# Designing a minibinder for fruit fly SPT4

A tryptophan on a short helix is the landmark of this site on SPT4, a transcription elongation factor from *Drosophila melanogaster*. Several parts of an 80-residue minibinder gathered around it in the starting design. All structures and binding effects described here were predicted rather than measured, and they may be mistaken.

Target sequence: MAFDAIPKDLRGLRACLVCSLVKSFDQFETDGCENCEEFLRMKNNKDNVYDHTSNNFDGIIALTTPTDSWVAKWQRLSRFTRGIYAISVSGTLPQSTLRDMKNRGIVYKSRDRSQR

Starting binder: RVVEDREELRRRLENPRRLIVIAGAITAAELRSPYFQRILPFLREIAPGPTVAIEMNGERARILGRVTAADARRVIRELQ

Backbone model:
């Protein structure tokens, strides 16, 4: 059950740069990113939380059933846990993180919609 | 009340500021679940005056203005 993936506090919210999951900084540090922990390794690592999430995001998707949702398919969320997701996330992943993801075969697509 | 389709939701996603989308299939049991009860207060607390969209079958969405948790629950119940 993914109750821990829902923000407990509206202050200090950040969005994962890879999957756009929204949680507080403390939640990312305590539990990691439920979708990306294998390669983003945020649990118990404040530097990774800061580097791999962004506080610059717009829009919210409250995702209840990822595998049965045309919105989730359209937003590329179908494989992720239920939770709160940002529609647009602005920020830059470290080059070392991008290189590691490429080596693992993980395709990174920006979720930044702030451009035209 | 405005009923919108996928293309209207798509247009709003290009400027997502103050937009909240409730996505996924929701049953009567889910409306009373601990998970959904956790989401409803969050909708009220994110920002004053959000546009709320609710996913509907057939690649459609119902787009609402400012809503309470009770209003959102009622609309979702109608989608069953």
């Amino acid at each position: 059950m993914a109750f821990d993936a829902i923000p407990k506090d509206l202050r200090g919210l950040r969005a994962c740069l890879v999957c756009s999951l929204v949680k507080s900084f403390d939640q990312f540090e305590t539990d990691g990113c439920e979708n990306c922990e294998e390669f983003l390794r945020m649990k118990n690592n404040k530097d990774n939380v800061y580097d791999h999430t962004s506080n610059n995001f717009d829009g919210i998707i409250a995702l209840t059933t990822p595998t049965d949702s045309w919105v989730a398919k359209w937003q590329r969320l179908s494989r992720f846990t239920r939770g709160i997701y940002a529609i647009s996330v602005s920020g830059t992943l470290p080059q070392s993180t991008l290189r590691d993801m490429k080596n693992r075969g993980i395709v990174y697509k920006s979720r930044d919609r702030s451009q035209r | 009340r405005v009923v919108e389709d996928r293309e209207e939701l798509r247009r709003r996603l290009e400027n997502p500021r103050r937009l909240i989308v409730i996505a996924g299939a929701i049953t009567a049991a889910e409306l009373r679940s601990p998970y959904f009860q956790r989401i409803l207060p969050f909708l009220r607390e994110i920002a004053p005056g959000p546009t709320v969209a609710i996913e509907m079958n057939g690649e459609r969405a119902r787009i609402l203005g400012r809503v309470t948790a009770a209003d959102a629950r009622r609309v979702i119940r109608e989608l069953q």

The binder's first helix lay against that tryptophan, SPT4's Trp70, and the nearby Trp74. Its first strand paired with the target's backbone from Ile60 to Thr64, and its third helix covered a hydrophobic patch formed by target Ile6, Pro7, Leu10 and Ile84. Each candidate was made by substituting binder residues in the working design, meaning the best design up to that point.

## The paired strand and the helix beside it

The first candidate carried L19N/R60F. Leu19, on the binder's first strand, paired with the backbone of target Ile60 and rested against Ile87, while Arg60, on the third strand, hydrogen-bonded through its backbone to target Trp70. Given these substitutions, the candidate was expected to fall far short of the working design in binding SPT4. No reliable bound structure emerged. A polar asparagine may be a poor neighbor for the target's isoleucine, but either substitution could have been responsible.

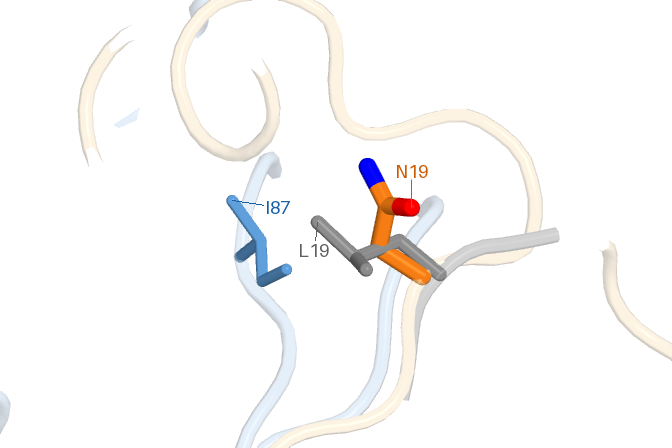
L19N beside target Ile87, with the old side chain in gray, the new one in orange and the target in blue. Throughout, dashed lines are the polar contacts of just the one model drawn; the text goes by what most predictions agree on, which may be fewer bonds.

Next came R6V/Y35L. Arg6, in the first helix, leaned on target Trp70. Tyr35, in the third, touched target Ile6, Thr64 and Arg82 and hydrogen-bonded to the backbone of Leu63 and Gly83. My read on the prediction: probably a large loss in affinity. The binder's placement became uncertain. Leucine lacks both tyrosine's reach and its hydroxyl, a plausible cause, although shortening residue 6 may also have mattered.

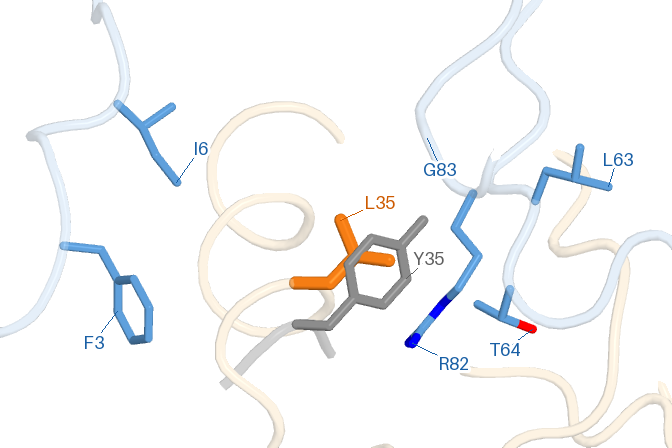
Y35L among target Phe3, Ile6, Leu63, Thr64, Arg82 and Gly83.

G24H/R38I replaced a loop glycine that grazed target Thr64, Thr65, Asp68 and Ser69, and a third-helix arginine that lay against target Ile6. Carrying both, the binder was predicted to be severely impaired relative to the working design. There was no dependable complex to inspect. Histidine might crowd a loop that suits tiny, flexible glycine, but its effect could not be separated from that of R38I.

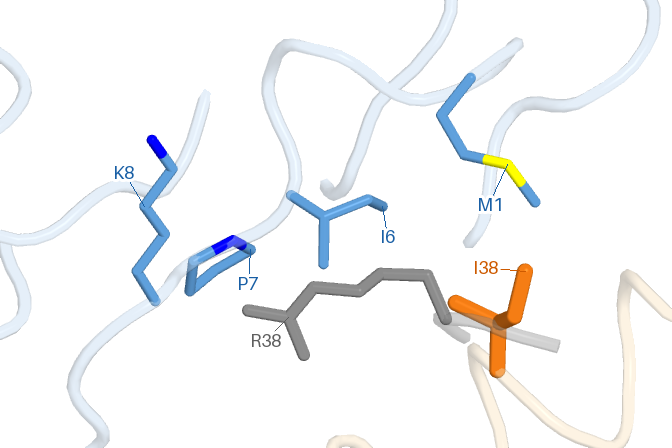
R38I near target Met1, Ile6, Pro7 and Lys8.

A23T/R60Y returned to the strands. The binder's Ala23 made backbone hydrogen bonds with target Ala62 and Thr64 and touched Val71, and its Arg60 had the backbone bond to target Trp70. With this pair, binding was expected to be weaker than in the working design. Thr23 kept alanine's contacts, reached target Leu63 and hydrogen-bonded to Ser69, whereas Tyr60 found no lasting partner. The binder's Val21, Ala25 and Glu59 lost interactions with target Ile61, Thr65 and Trp70, respectively, though Ala25 traded its hydrogen bond for simple contact. Such losses may have outweighed the additions, and the starting design stayed in place.

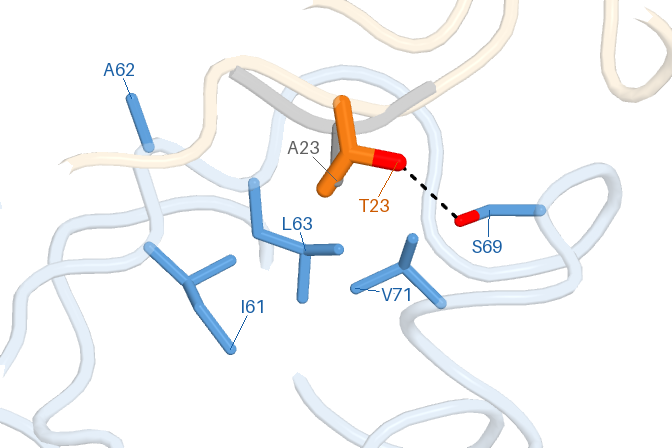
A23T with target Ile61, Ala62, Leu63, Ser69 and Val71.

## The first helix and the loop after it

L13A trimmed a first-helix leucine that touched target Trp74 and Ile87. I read the computed result as probably a slight gain in affinity, and this became the working design. Ala13 kept only the Trp74 contact, and the binder's Leu9 now reached that tryptophan too. A smaller side chain may have let the helix settle a little differently against the ring.

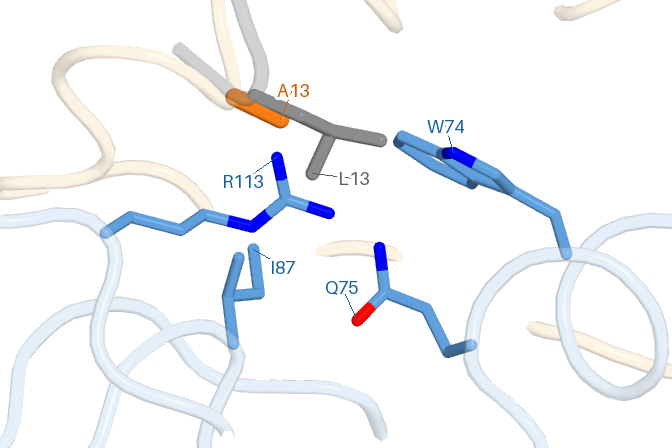
L13A near target Trp74, Gln75, Ile87 and Arg113.

A13L/G65D restored leucine in place of the alanine on target Trp74 and changed a third-strand glycine that had no regular contact with SPT4. With these substitutions, the binder was essentially unchanged in predicted binding, so Ala13 stayed. The leucine touched target Trp74, Gln75 and Ile87, while the binder's Pro16 lost its backbone bond to target Gly59. Taken with the previous candidate, this suggested that extra bulk at position 13 bought little.

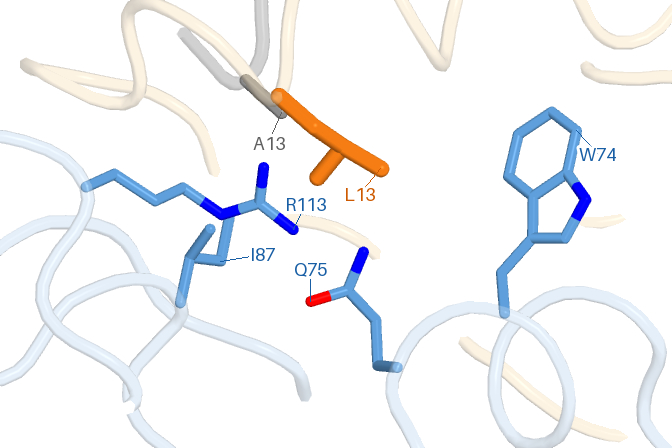
A13L near target Trp74, Gln75, Ile87 and Arg113.

N15Q/P16N altered the following loop. Asn15 had no consistent partner, but Pro16 sat against target Asp58 and Ile87 and shared a backbone hydrogen bond with Gly59. Given this pair, the candidate was expected to bind far more weakly than the working design. It could not be placed on SPT4 with any certainty. Proline restricts the backbone and may have held the loop in shape, though its replacement was never tested alone.

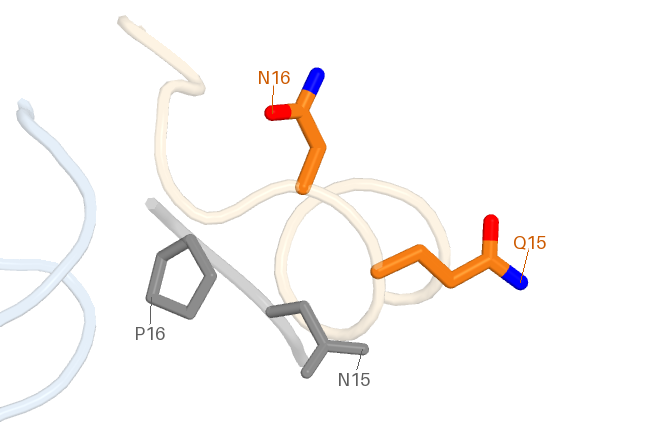
P16N and N15Q, with the old binder laid onto the new pose and no target residue close enough to draw.

## The third helix and the second strand

I20V/Y35W shortened a first-strand isoleucine resting on target Ile60 and enlarged the tyrosine bonded to the backbone of target Leu63 and Gly83. My reading of the prediction was probably no real difference, and neither substitution was kept. Val20 still touched Ile60. Trp35 lost both hydrogen bonds but spread across target Ala2, Phe3, Ile6, Leu63, Thr64, Arg82 and Gly83. Broader aromatic packing may have made up for the missing hydroxyl.

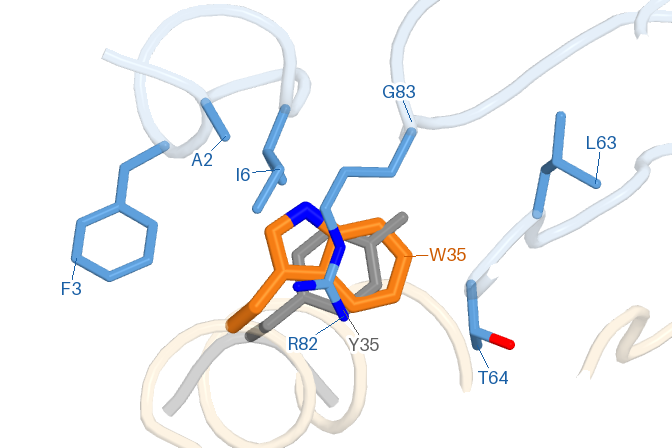
Y35W among target Ala2, Phe3, Ile6, Leu63, Thr64, Arg82 and Gly83.

M56R changed a second-strand methionine whose backbone had bonded to target Trp70 at the start, but which had no stable contact in the working design. Carrying arginine there, the binder was impaired in modelled binding, and the candidate was set aside. Arg56 also found no partner. The third helix gained contacts with target Phe3, Asp4 and Gly83 and lost others with Ala62 and Thr64, shifts that did not clearly explain the result.

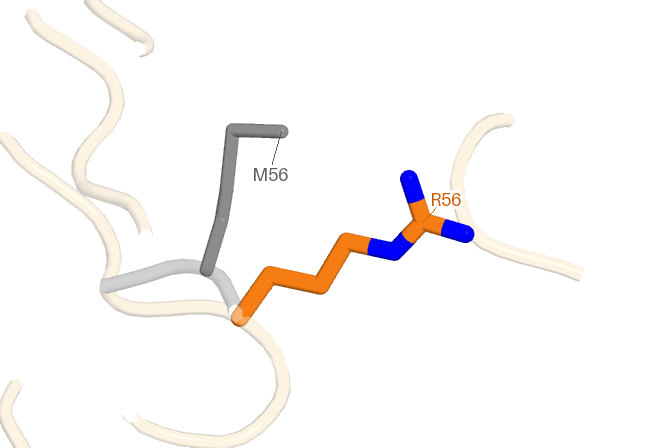
M56R, with no target residue near enough to be shown.

F36L/E55Y replaced a third-helix phenylalanine touching target Thr64 and a second-strand glutamate. That residue, Glu55, nestled against target Ser69, Trp70 and Val71, hydrogen-bonding to Ser69 and the backbone of Trp70. With these substitutions, the candidate was expected to fall short of the working design. Leu36 only brushed Thr64, and Tyr55 stayed against Trp70 and Val71 without either hydrogen bond. A carboxylate suits the exposed backbone NH groups at the start of a helix, so its removal was a likely contributor.

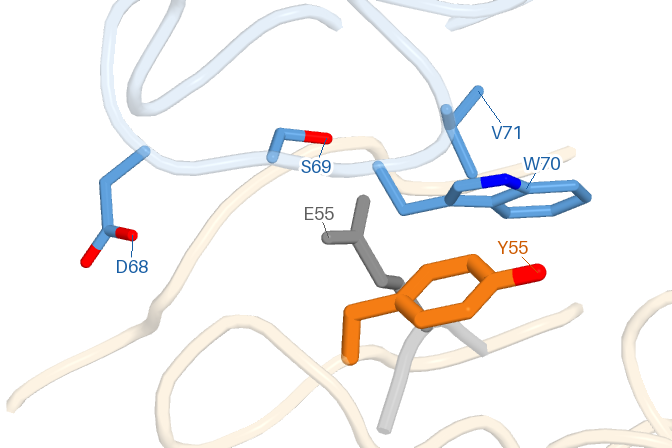
E55Y beside target Asp68, Ser69, Trp70 and Val71.

R38F/E55Y combined the same glutamate replacement with a change at the binder's Arg38, which by then only skimmed target Phe3 and Ile6. My read on this prediction: probably a loss in affinity, leaving the working design as it was. Phe38 settled on target Ile6 and Pro7, but Tyr55 again lacked the hydrogen bonds, and the binder's Tyr35 lost its bond to target Leu63. Two setbacks sharing E55Y pointed toward the glutamate's importance without isolating it.

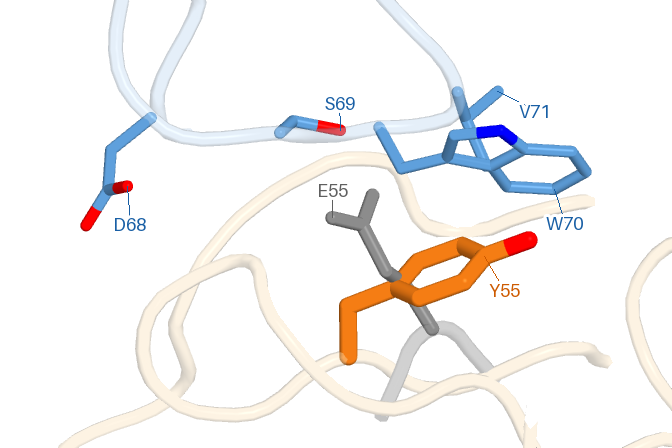
E55Y in the R38F/E55Y candidate, with target Asp68, Ser69, Trp70 and Val71.

## Along the target's loops

E45Q removed the charge from a third-helix glutamate in glancing contact with target Leu10. Carrying it, the binder was predicted to bind about as well as the working design, and it was not adopted. Gln45 lay against target Asp9 and Leu10 and hydrogen-bonded to the backbone of Lys8. A neutral amide might sit more comfortably beside an aspartate, but these contacts brought no evident benefit.

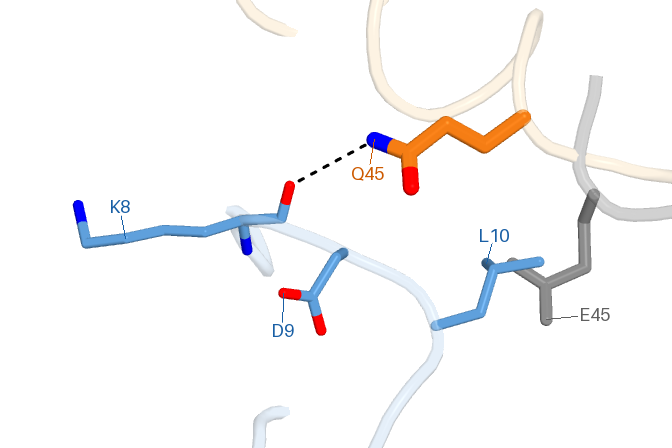
E45Q near target Lys8, Asp9 and Leu10, with the old binder laid onto the new pose.

A25K lengthened a binder loop residue whose backbone hydrogen-bonded to target Thr65. Given this substitution, the candidate was expected to roughly equal the working design, which was retained. Lys25 kept that bond, added another to target Thr64 and formed a salt bridge with Asp68. Surface salt bridges compete with water and restrain a flexible side chain, which may explain the lack of gain.

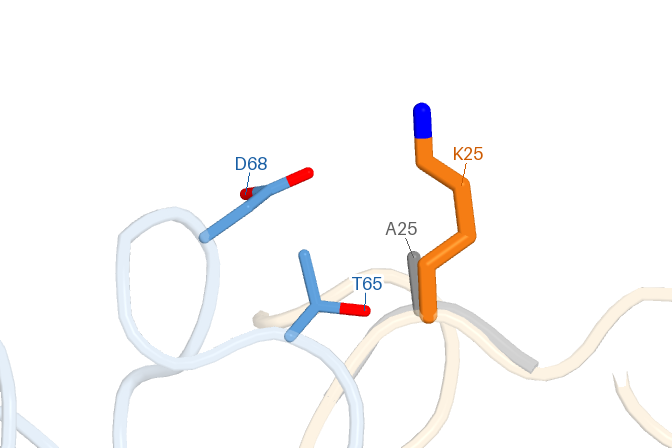
A25K beside target Thr65 and Asp68.

E45Q/P50F again replaced the glutamate grazing target Leu10, along with a second-strand proline that made no sustained contact. I read the computed outcome as probably a gain in affinity, and both substitutions entered the working design. Gln45 and the neighboring Ile46 now rested on target Leu10, while Phe50 stayed off the interface. Since E45Q alone had made little difference, P50F appeared to matter, by itself or together with it. It may have acted indirectly, by adjusting the binder's own fold.

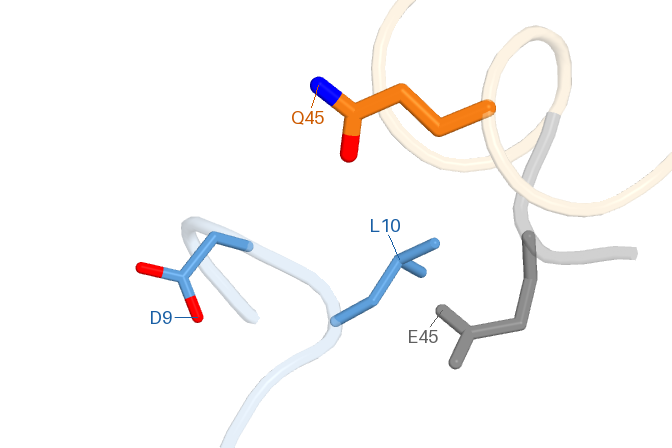
E45Q near target Asp9 and Leu10, with the old binder overlaid on the new pose.

A25K/M56R changed the loop alanine, now in a backbone pairing with target Asp68, and the second-strand methionine, still without a regular partner. Carrying both, the binder was improved in predicted binding over the working design, and both were kept. Lys25 lay against Asp68 in a salt bridge and bonded through its backbone to target Thr65, while the backbone of Arg56 bonded to target Trp70. Singly, A25K had been neutral and M56R harmful. The benefit may therefore have depended on their pairing, on the newly added E45Q/P50F, or on both.

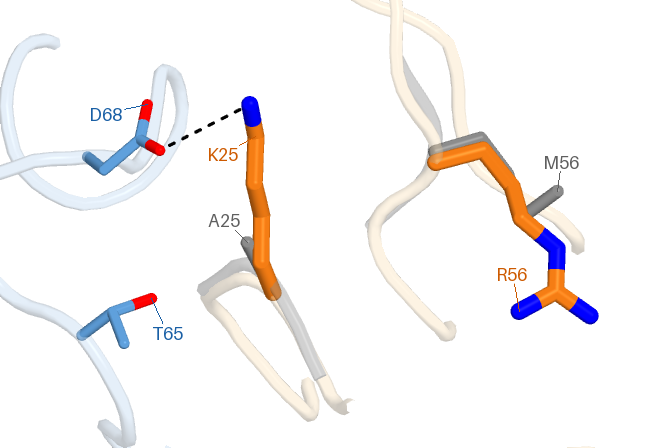
A25K and M56R, with target Thr65 and Asp68.

## The whole interface

The best design overall carried L13A/A25K/E45Q/P50F/M56R. It was predicted to bind far better than the starting design, with a confidently modelled interface.

Final binder: RVVEDREELRRRAENPRRLIVIAGKITAAELRSPYFQRILPFLRQIAPGFTVAIERNGERARILGRVTAADARRVIRELQ

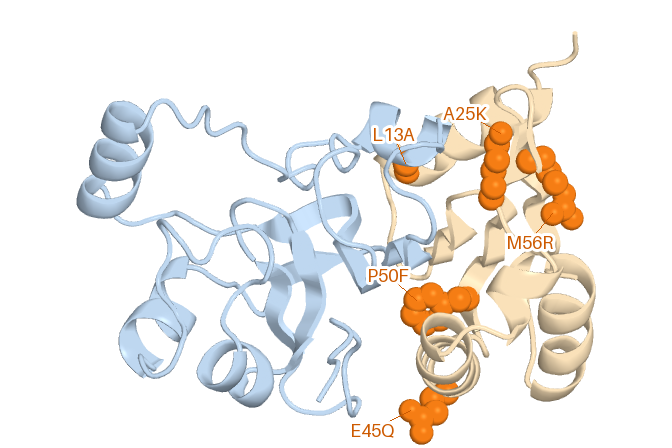
The final complex, with SPT4 in pale blue, the binder in pale orange and the side chains that differ from the start as orange spheres.

The predictions favored a binder strand paired with SPT4's backbone through Leu19, Val21 and Ala23, with nonpolar side chains facing target Ile87 and Val71. Position 35 appeared to need a large aromatic, either tyrosine or tryptophan, while the binder's hydrophobic Ile39, Phe42 and Ile46 covered the patch around target Ile6, Leu10 and Ile84. At the tryptophan helix, the favored arrangement had a hydrogen-bonding glutamate at binder position 55 and, by a slight margin, alanine at 13. Gln45 with Phe50, and then Lys25 with Arg56, were favored as pairs.

The predictions argued most strongly against candidates that made binder position 19 polar, shrank Tyr35, enlarged Gly24 or replaced Pro16, and also against those with threonine at 23 or tyrosine at 55. Each of these came with a second substitution, so the individual blame remained an inference. Added contacts often brought no predicted gain, and the favored designs all preserved the strand pairing, the aromatic at 35 and the glutamate beside target Trp70.